# Nanobody variants against a YdhG-like protein

The target was a YdhG-like domain-containing protein, and the sequence used may represent one domain of it.

Target sequence: MNKKVLEYINKQKPSQKEIIERLRDIILRTYPDIEEELKMGVPWYEGKYYIVGLKDHVNLGFSIEGLSEEEKKLFEGTGKTMKHIKIFSPEEINEEKIVKLLKVVRKV

Starting nanobody (VHH): QLQLVESGGGLVQAGGSMRLSCAASGSGSYDGSGWHRQAPGKQRELVAAIASEYATYDDSVKGRFTISRDNTKNTVYLQMNSLKVEDTAVYYCARADLDDPKWGYWGQGTQVTVSS

Here is the predicted structure of the unmutated complex.
């Protein structure tokens, strides 16, 4: 069930599109049964992650619910519910790091 | 604090068009904008949302309504075409921060009345 998410991705500028595709692939390979939806205009993954293309980077969002203060330091932003990391180019994507962050949030 | 002001509502005949505007002033960080509506006796419902450069729509308005924004004017628009009587409602604009994912900032609403 991904047509709206695929439409979102295909409308992104080429550099953001590549980043978003790779992040999505990492999430889906890490959690093959995770539910994906378009919510508030962007891809969401069971309320735990979001991906948004912005002017010059992509934010990968993470739920910080239940995280320790030390765990919250892994992420950027001032949100009370979610925080994020910024990715400015495909070369910045470190799959091992991304998978570790996903597992900090989902605890698996 | 963010303030949202809607304008552009009024009376229009079925089949007509109308454009709503939502000007924002004040400070805040926002990832998404949306238009909601509340028809008489009904719950408020999301009509259209835009984040970054991608828009989404409720199925009842898809192909007829277009959400857009002008970042230089800090304004979000809803272009409504092929209006139907069932589109009659109070229309509210809202803003959201994906890091606090709820519609946390609302305008006062503007009435749209579609007559047959």
């Amino acid at each position: 069930m991904n047509k709206k998410v695929l439409e979102y991705i295909n409308k992104q500028k080429p550099s953001q599109k590549e980043i978003i595709e790779r992040l999505r692939d990492i999430i889906l390979r890490t959690y093959p049964d995770i539910e994906e939806e378009l919510k508030m205009g962007v891809p969401w993954y069971e309320g735990k992650y979001y991906i948004v293309g912005l002017k010059d980077h992509v934010n990968l969002g993470f739920s910080i619910e239940g995280l320790s203060e030390e765990e919250k330091k892994l992420f950027e932003g001032t949100g009370k519910t979610m925080k994020h990391i910024k990715i400015f180019s495909p070369e910045e994507i470190n799959e091992e790091k991304i998978v570790k962050l996903l597992k900090v949030v989902r605890k698996v | 604090q963010l303030q949202l002001v809607e304008s552009g509502g009024g009376l229009v005949q079925a089949g007509g068009s109308m454009r709503l505007s939502c000007a924002a002033s004040g400070s805040g960080s926002y990832d998404g904008s949306g238009w909601h509506r509340q028809a008489p006796g009904k719950q408020r419902e999301l009509v259209a949302a835009i984040a970054s450069e991608y828009a989404t729509y409720d199925d009842s308005v898809k192909g007829r309504f277009t959400i857009s924004r002008d970042n230089t004017k800090n304004t979000v628009y809803l272009q409504m075409n092929s209006l139907k009587v069932e589109d009659t409602a109070v229309y509210y604009c809202a803003r959201a921060d994906l890091d606090d994912p709820k519609w946390g900032y609302w305008g006062q609403g503007t009435q749209v009345t579609v007559s047959s």

The target's site centred on strands bearing the largely hydrophobic Met40, Val42, Trp44, Tyr50 and Val52. Beside them lay a more polar stretch from Thr78 to His84 and a lysine-rich region near the N-terminus. Residues are numbered sequentially along each chain, without an antibody numbering scheme.

In the starting nanobody, CDR3 placed Leu98 against the hydrophobic strands, with Asp99 and Asp100 along the polar stretch, while CDR2 touched the target through Ser52, Tyr54 and Thr56. All structures and effects on binding described here were computed, not measured in a laboratory. Each design made replacements in the template, meaning the best nanobody up to that point.

## CDR3 and the hydrophobic strands

Design 1 combined Ser33→Ala with Pro101→Gly and was predicted to leave binding about the same. Position 33 in CDR1 had no lasting contact with either side chain. In CDR3, Pro101 had rested against the target's Trp44 and Met82, whereas glycine only grazed Lys39, Met40, Trp44 and Thr81. The proline ring therefore seemed dispensable, and the starting nanobody remained the template.

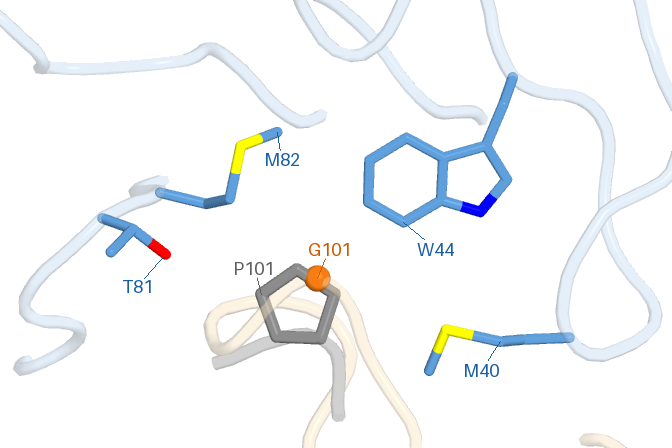
Pro101→Gly near target Met40, Trp44, Thr81 and Met82, with the old side chain in gray, the new residue in orange and the target's residues in blue. Each close-up shows one of several predicted models, with close polar atoms joined by dashes; the text goes by what most predictions agree on, which may be fewer bonds.

In design 2, Asp97→Arg and Pro101→Ala were predicted to boost binding greatly. Asp97 in CDR3 had made no steady contact, but the longer arginine formed a hydrogen bond to target Thr78. Ala101 stayed against target Trp44 and met Thr81 in place of Met82. Arginine's reach and ability to donate hydrogen bonds offered a plausible explanation, although neither replacement was tried alone. Both entered the template.

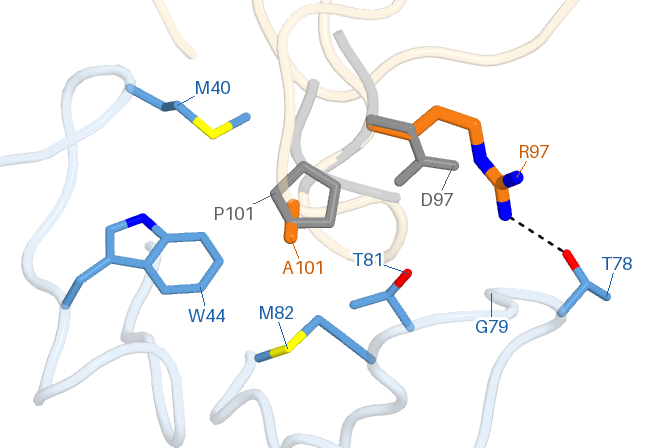
Pro101→Ala and Asp97→Arg, shown with target Trp44, Thr78, Thr81 and Met82.

Glu53→Gln, Asp99→Val and Ala101→Gln made up design 3, which was predicted to diminish binding sharply. The variant could not be placed reliably on the target, so its contacts were unknown. In the template, Glu53 had formed a salt bridge with target Lys13, Asp99 had hydrogen-bonded to target Tyr50 and His84, and Ala101 had fitted against target Trp44 and Thr81. Losing the carboxylates or crowding position 101 could have been responsible. The template was kept.

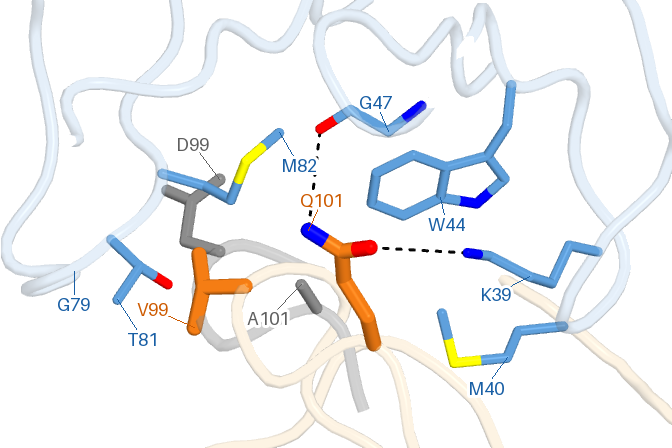
Asp99→Val and Ala101→Gln among target Met40, Trp44, Gly79, Thr81 and Met82.

Design 4 carried only Ala51→Val, and the predicted boost to binding was large. Alanine at this CDR2 position had not engaged the target, while valine reached target Val42. Its extra methyl groups probably filled a gap beside the strands and buried more hydrophobic surface. Here the gain could be assigned to one replacement, which was carried forward.

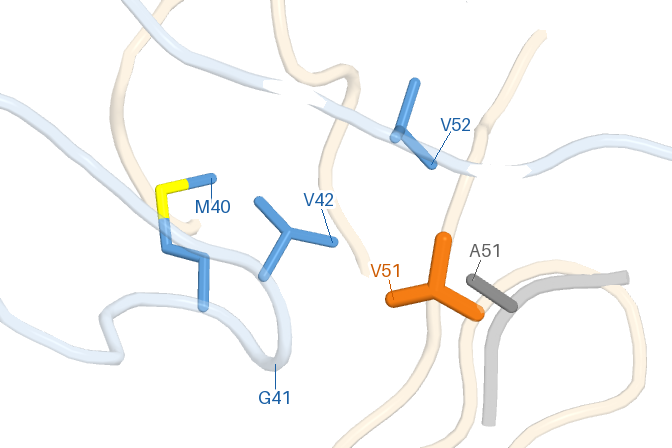
Ala51→Val beside target Met40, Gly41, Val42 and Val52.

Together, Gly32→Val, Thr56→Ser and Ala96→Gly in design 5 were predicted to boost binding. Val32 gave CDR1 a nonpolar contact with target Met40 that glycine had lacked. Thr56 had leaned on target Leu38, whereas the smaller serine only brushed Leu38 and Gly41. Binder position 96 touched target Met40 lightly before and after. The valine was the most visible gain, but its share could not be separated, and all three joined the template.

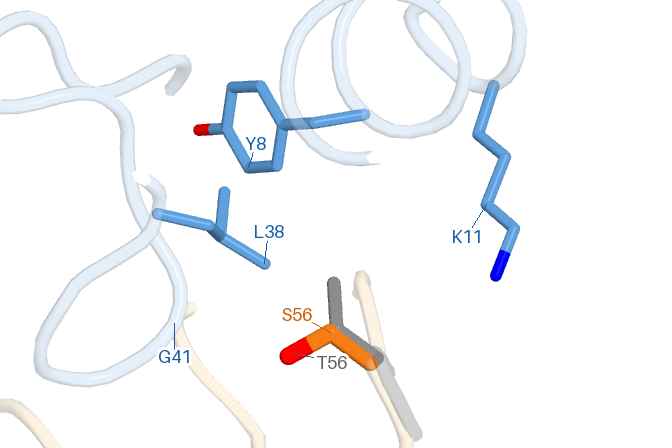
Thr56→Ser with target Tyr8, Lys11, Leu38 and Gly41.

## The polar stretch and the CDR2 flank

Design 6 paired Asp99→Thr with Asp100→Glu and was predicted to diminish binding greatly. Threonine made backbone hydrogen bonds with target Thr81 and Met82 and lay against Gly79, but lacked the aspartate's bonds to Tyr50 and His84. Glu100 turned a faint contact with target Thr81 into a hydrogen bond, while Arg97 lost its bond to target Thr78. The new bonds apparently did not make up for the old, and neither replacement was retained.

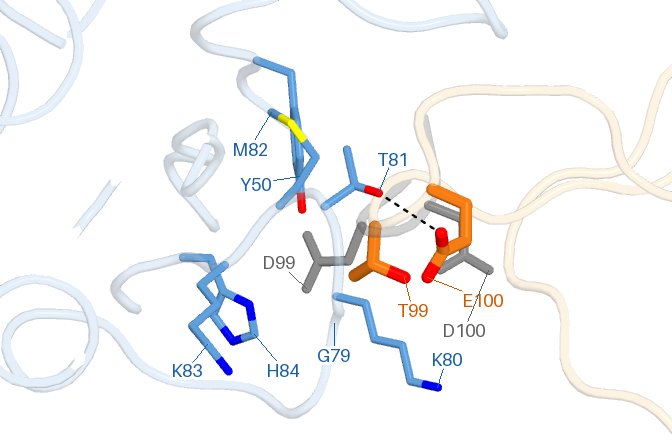
Asp99→Thr and Asp100→Glu alongside target Tyr50, Gly79, Thr81, Met82 and His84.

With Tyr54→Ala alone, design 7 left predicted binding essentially unchanged. The CDR2 tyrosine had lain along target Lys11 and Gln12 and hydrogen-bonded to the backbone of Lys13. Alanine met target Tyr8 instead, and Ala101 picked up a contact with target Thr81. Despite looking well connected, the tyrosine either contributed little or was readily compensated for. The template kept Tyr54.

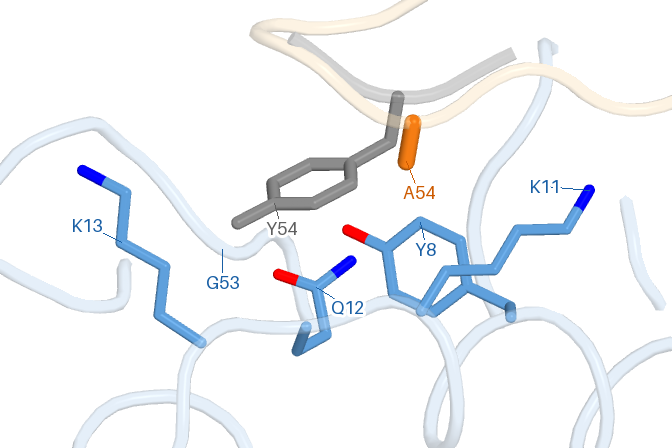
Tyr54→Ala near target Tyr8, Lys11, Gln12 and Lys13.

Design 8 introduced Ser52→Asn, Ser56→Asp and Leu98→Glu, which were predicted to diminish binding severely. No dependable bound arrangement emerged. In the template, Ser52 had contacted target Leu54, Ser56 had skimmed target Leu38 and Gly41, and Leu98 had nestled among target Met40, Val42, Tyr50 and Val52. Burying a charged glutamate there would be costly because it must shed water, though the CDR2 replacements may also have mattered. The design was set aside.

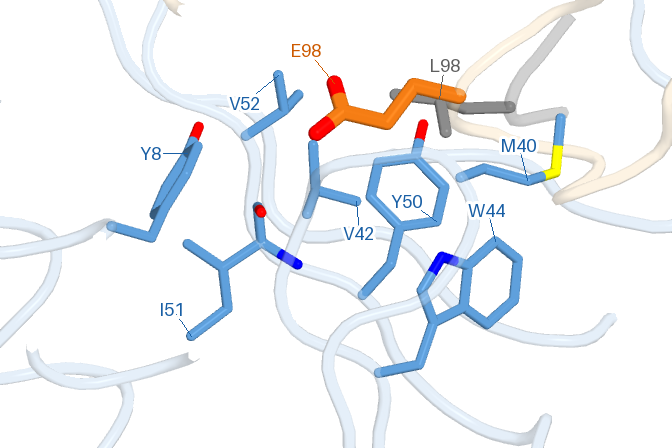
Leu98→Glu, with the variant laid onto the template's pose, among target Met40, Val42, Trp44, Tyr50 and Val52.

For design 9, Tyr54→Glu and Asp99→Met were predicted to diminish binding. Of the tyrosine's target partners, Glu54 kept only Lys11. Met99 held the backbone bond to target Met82 and touched Gly79, but could not reproduce the hydrogen bonds to Tyr50 and His84. Arg97 also let go of target Thr78. Since position 54 had tolerated alanine, losing Asp99 seemed the likelier cause. The template did not change.

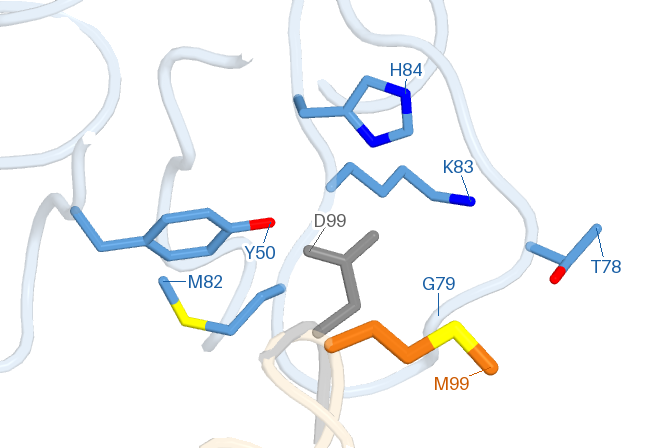
Asp99→Met with target Tyr50, Thr78, Gly79, Met82 and His84.

Glu53→Gln and Gly96→Ile, in design 10, greatly diminished predicted binding. Position 53 lost only a marginal contact with target Lys55. Ile96 pressed against target Met40, and the binder's Trp103 lost its own contact there. Binder residues 98, 99 and 100 gained contacts with target Trp44, Thr81 and Gly79, respectively. The branched side chain may have pushed CDR3 into a less favorable arrangement, but the contacts alone did not explain so large a drop. Neither replacement was adopted.

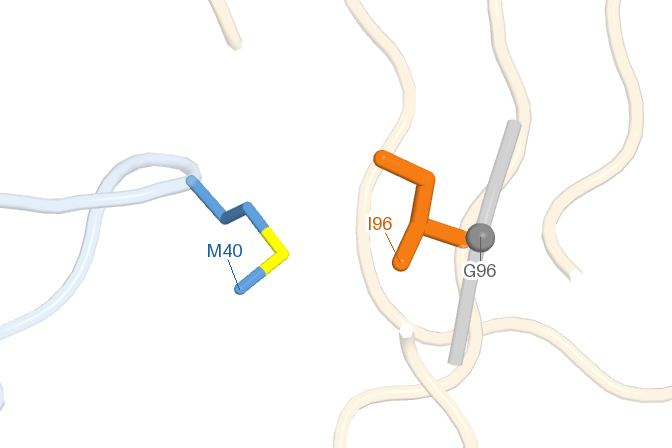
Gly96→Ile next to target Met40.

Design 11, with Tyr54→Gln and Asp99→Trp, was predicted to diminish binding sharply. Gln54 touched only Lys11 on the target. Like methionine, Trp99 lay against target Gly79 and preserved the backbone bond to Met82 without bonding to Tyr50 or His84, and the link from Arg97 to target Thr78 disappeared. Bulk seemed a poor substitute for a compact hydrogen-bond acceptor, and the template stood.

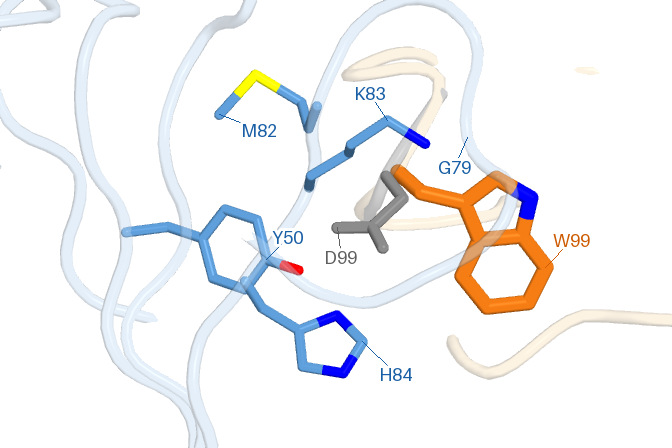
Asp99→Trp beside target Tyr50, Gly79, Met82, Lys83 and His84.

In design 12, Asp58→Tyr came with Arg97→Thr, and the pair was predicted to diminish binding. Asp58 in CDR2 had formed a salt bridge with target Lys4, which the neutral tyrosine scarcely touched. The short Thr97 made no bond to target Thr78 and merely grazed Met40. Asp99 and Ala101 gained contacts with target Thr81, apparently too little to offset these losses. Either replacement could have been responsible, and both were dropped.

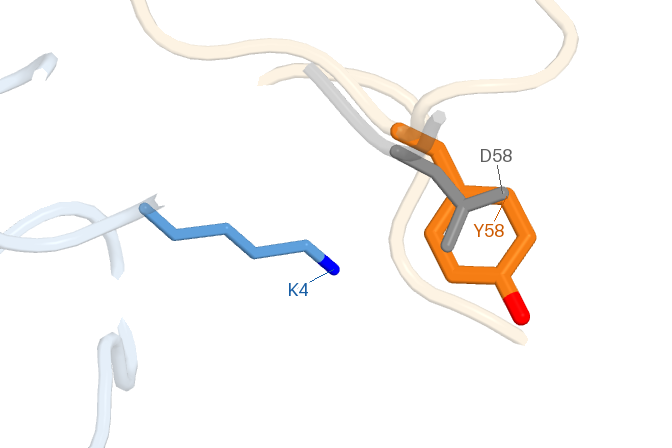
Asp58→Tyr next to target Lys4.

Design 13 brought together Tyr54→Glu, Ser56→Leu and Asp100→His, and predicted binding was greatly diminished. Glu54 retained only target Lys11, while Leu56 spread across target Tyr8, Lys11, Leu38 and Gly41, where serine had made little contact. His100 and Asp99 gained backbone hydrogen bonds to target Thr81, and Leu98 reached target Trp44. These mostly added contacts did not account for the result, a reminder that more contact need not mean a better fit. The template was retained.

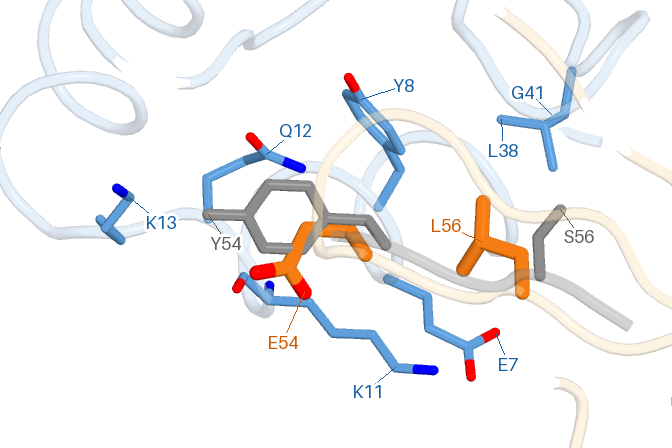
Ser56→Leu and Tyr54→Glu among target Tyr8, Lys11, Gln12, Lys13, Leu38 and Gly41.

The CDR2 replacements Ser52→Ile and Ala55→Leu were predicted to diminish binding in design 14. Position 52 still sat against target Leu54, and the backbone of position 55 still bonded to target Lys11. Between them, Tyr54 lost its contacts with target Lys11 and Lys13 and formed a hydrogen bond to Gln12. The larger side chains may have shifted the loop without finding new partners of their own. They were not carried forward.

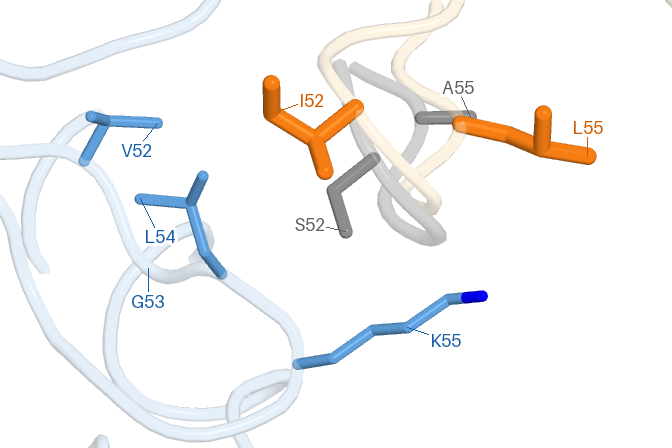
Ser52→Ile and Ala55→Leu with target Val52, Gly53, Leu54 and Lys55.

## The surface around target Met40

Design 15 joined Gly96→Thr to Leu98→Trp and was predicted to diminish binding strongly. Thr96, like glycine, hardly touched target Met40, and Trp98 covered the same target residues as leucine. Elsewhere, Val32 came away from target Met40 and Ser52 from target Leu54. This suggested that added bulk in CDR3 held the other loops off the surface. The template stayed in place.

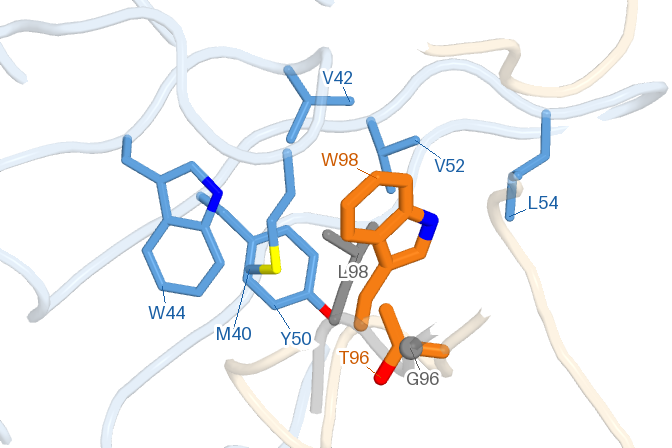
Leu98→Trp and Gly96→Thr near target Met40, Val42, Tyr50, Val52 and Leu54.

With Gly96→Phe and Arg97→Met, design 16 was predicted to diminish binding steeply. Phe96 settled against target Met40 and Trp44, while Met97 lacked the bond to target Thr78 and found no other partner. Leu98 left target Met40 and Val42 and gained Trp44, which the binder's Ala101 no longer touched. The phenyl ring appeared to displace its neighbors, although the missing arginine may have contributed too. Both replacements were discarded.

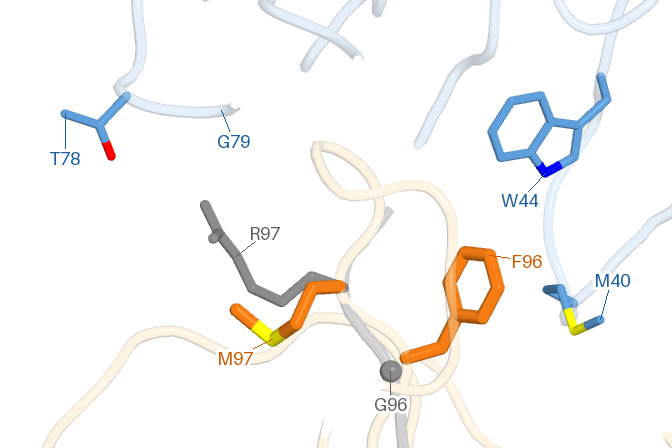
Gly96→Phe and Arg97→Met with target Met40, Trp44, Thr78 and Gly79.

Leu98→Trp on its own, in design 17, was predicted to diminish binding. Tryptophan kept leucine's partners, added target Trp44 and hydrogen-bonded to the backbone of Met40. However, Ser52 lost target Leu54 and Arg97 lost target Thr78, so the large ring probably fitted at the expense of its surroundings. The drop was smaller than in design 15, implying that Gly96→Thr had added a penalty there. The template kept Leu98.

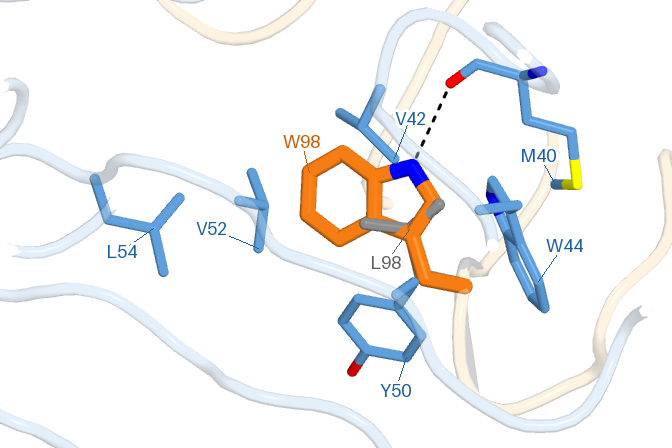
Leu98→Trp among target Met40, Val42, Trp44, Tyr50, Val52 and Leu54.

## The whole interface

Design 5 was the best overall, with predicted binding far above that of the starting nanobody. It carried Gly32→Val, Ala51→Val, Thr56→Ser, Ala96→Gly, Asp97→Arg and Pro101→Ala.

Final sequence: QLQLVESGGGLVQAGGSMRLSCAASGSGSYDVSGWHRQAPGKQRELVAAIVSEYASYDDSVKGRFTISRDNTKNTVYLQMNSLKVEDTAVYYCARGRLDDAKWGYWGQGTQVTVSS

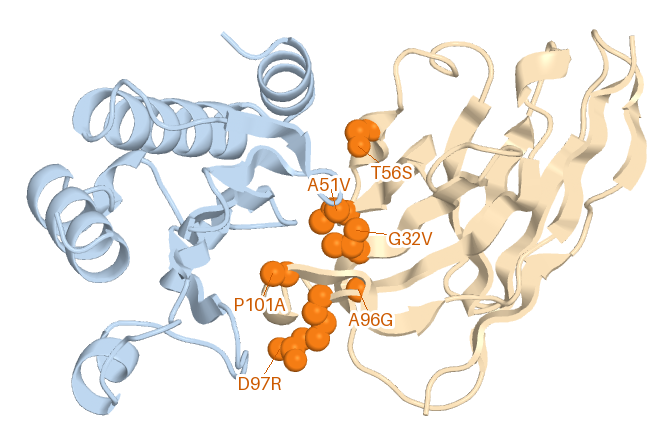
The whole final complex, with the target in pale blue, the binder in pale orange and the side chains that differ from the start as orange spheres.

The predictions favored medium-sized aliphatic side chains over the target's strands: Leu98 among target Met40, Val42, Tyr50 and Val52, and Val51 against target Val42. Val32 and Trp103 on target Met40, with Ala101 on target Trp44, completed that patch. Only Val51 was shown to improve predicted binding in isolation.

Around this core, the favored designs kept specific polar partners. Asp99 bonded to target Tyr50 and His84 and paired its backbone with Met82, while the long Arg97 reached target Thr78. Asp58 and the framework residue Lys62 formed salt bridges with target Lys4 and Glu7, respectively, although Lys62 was never varied. Position 54 did not need its aromatic ring.

The predictions disfavored tryptophan at binder position 98. Designs also fared worse when they put a charge there, replaced Asp58, Arg97 or Asp99, or enlarged the template's small residues at 52, 55, 56 and 96, though those changes always came in combinations. Overall, the modelled target preferred moderate hydrophobic side chains at the centre, intact polar links at the edges, and small residues in between.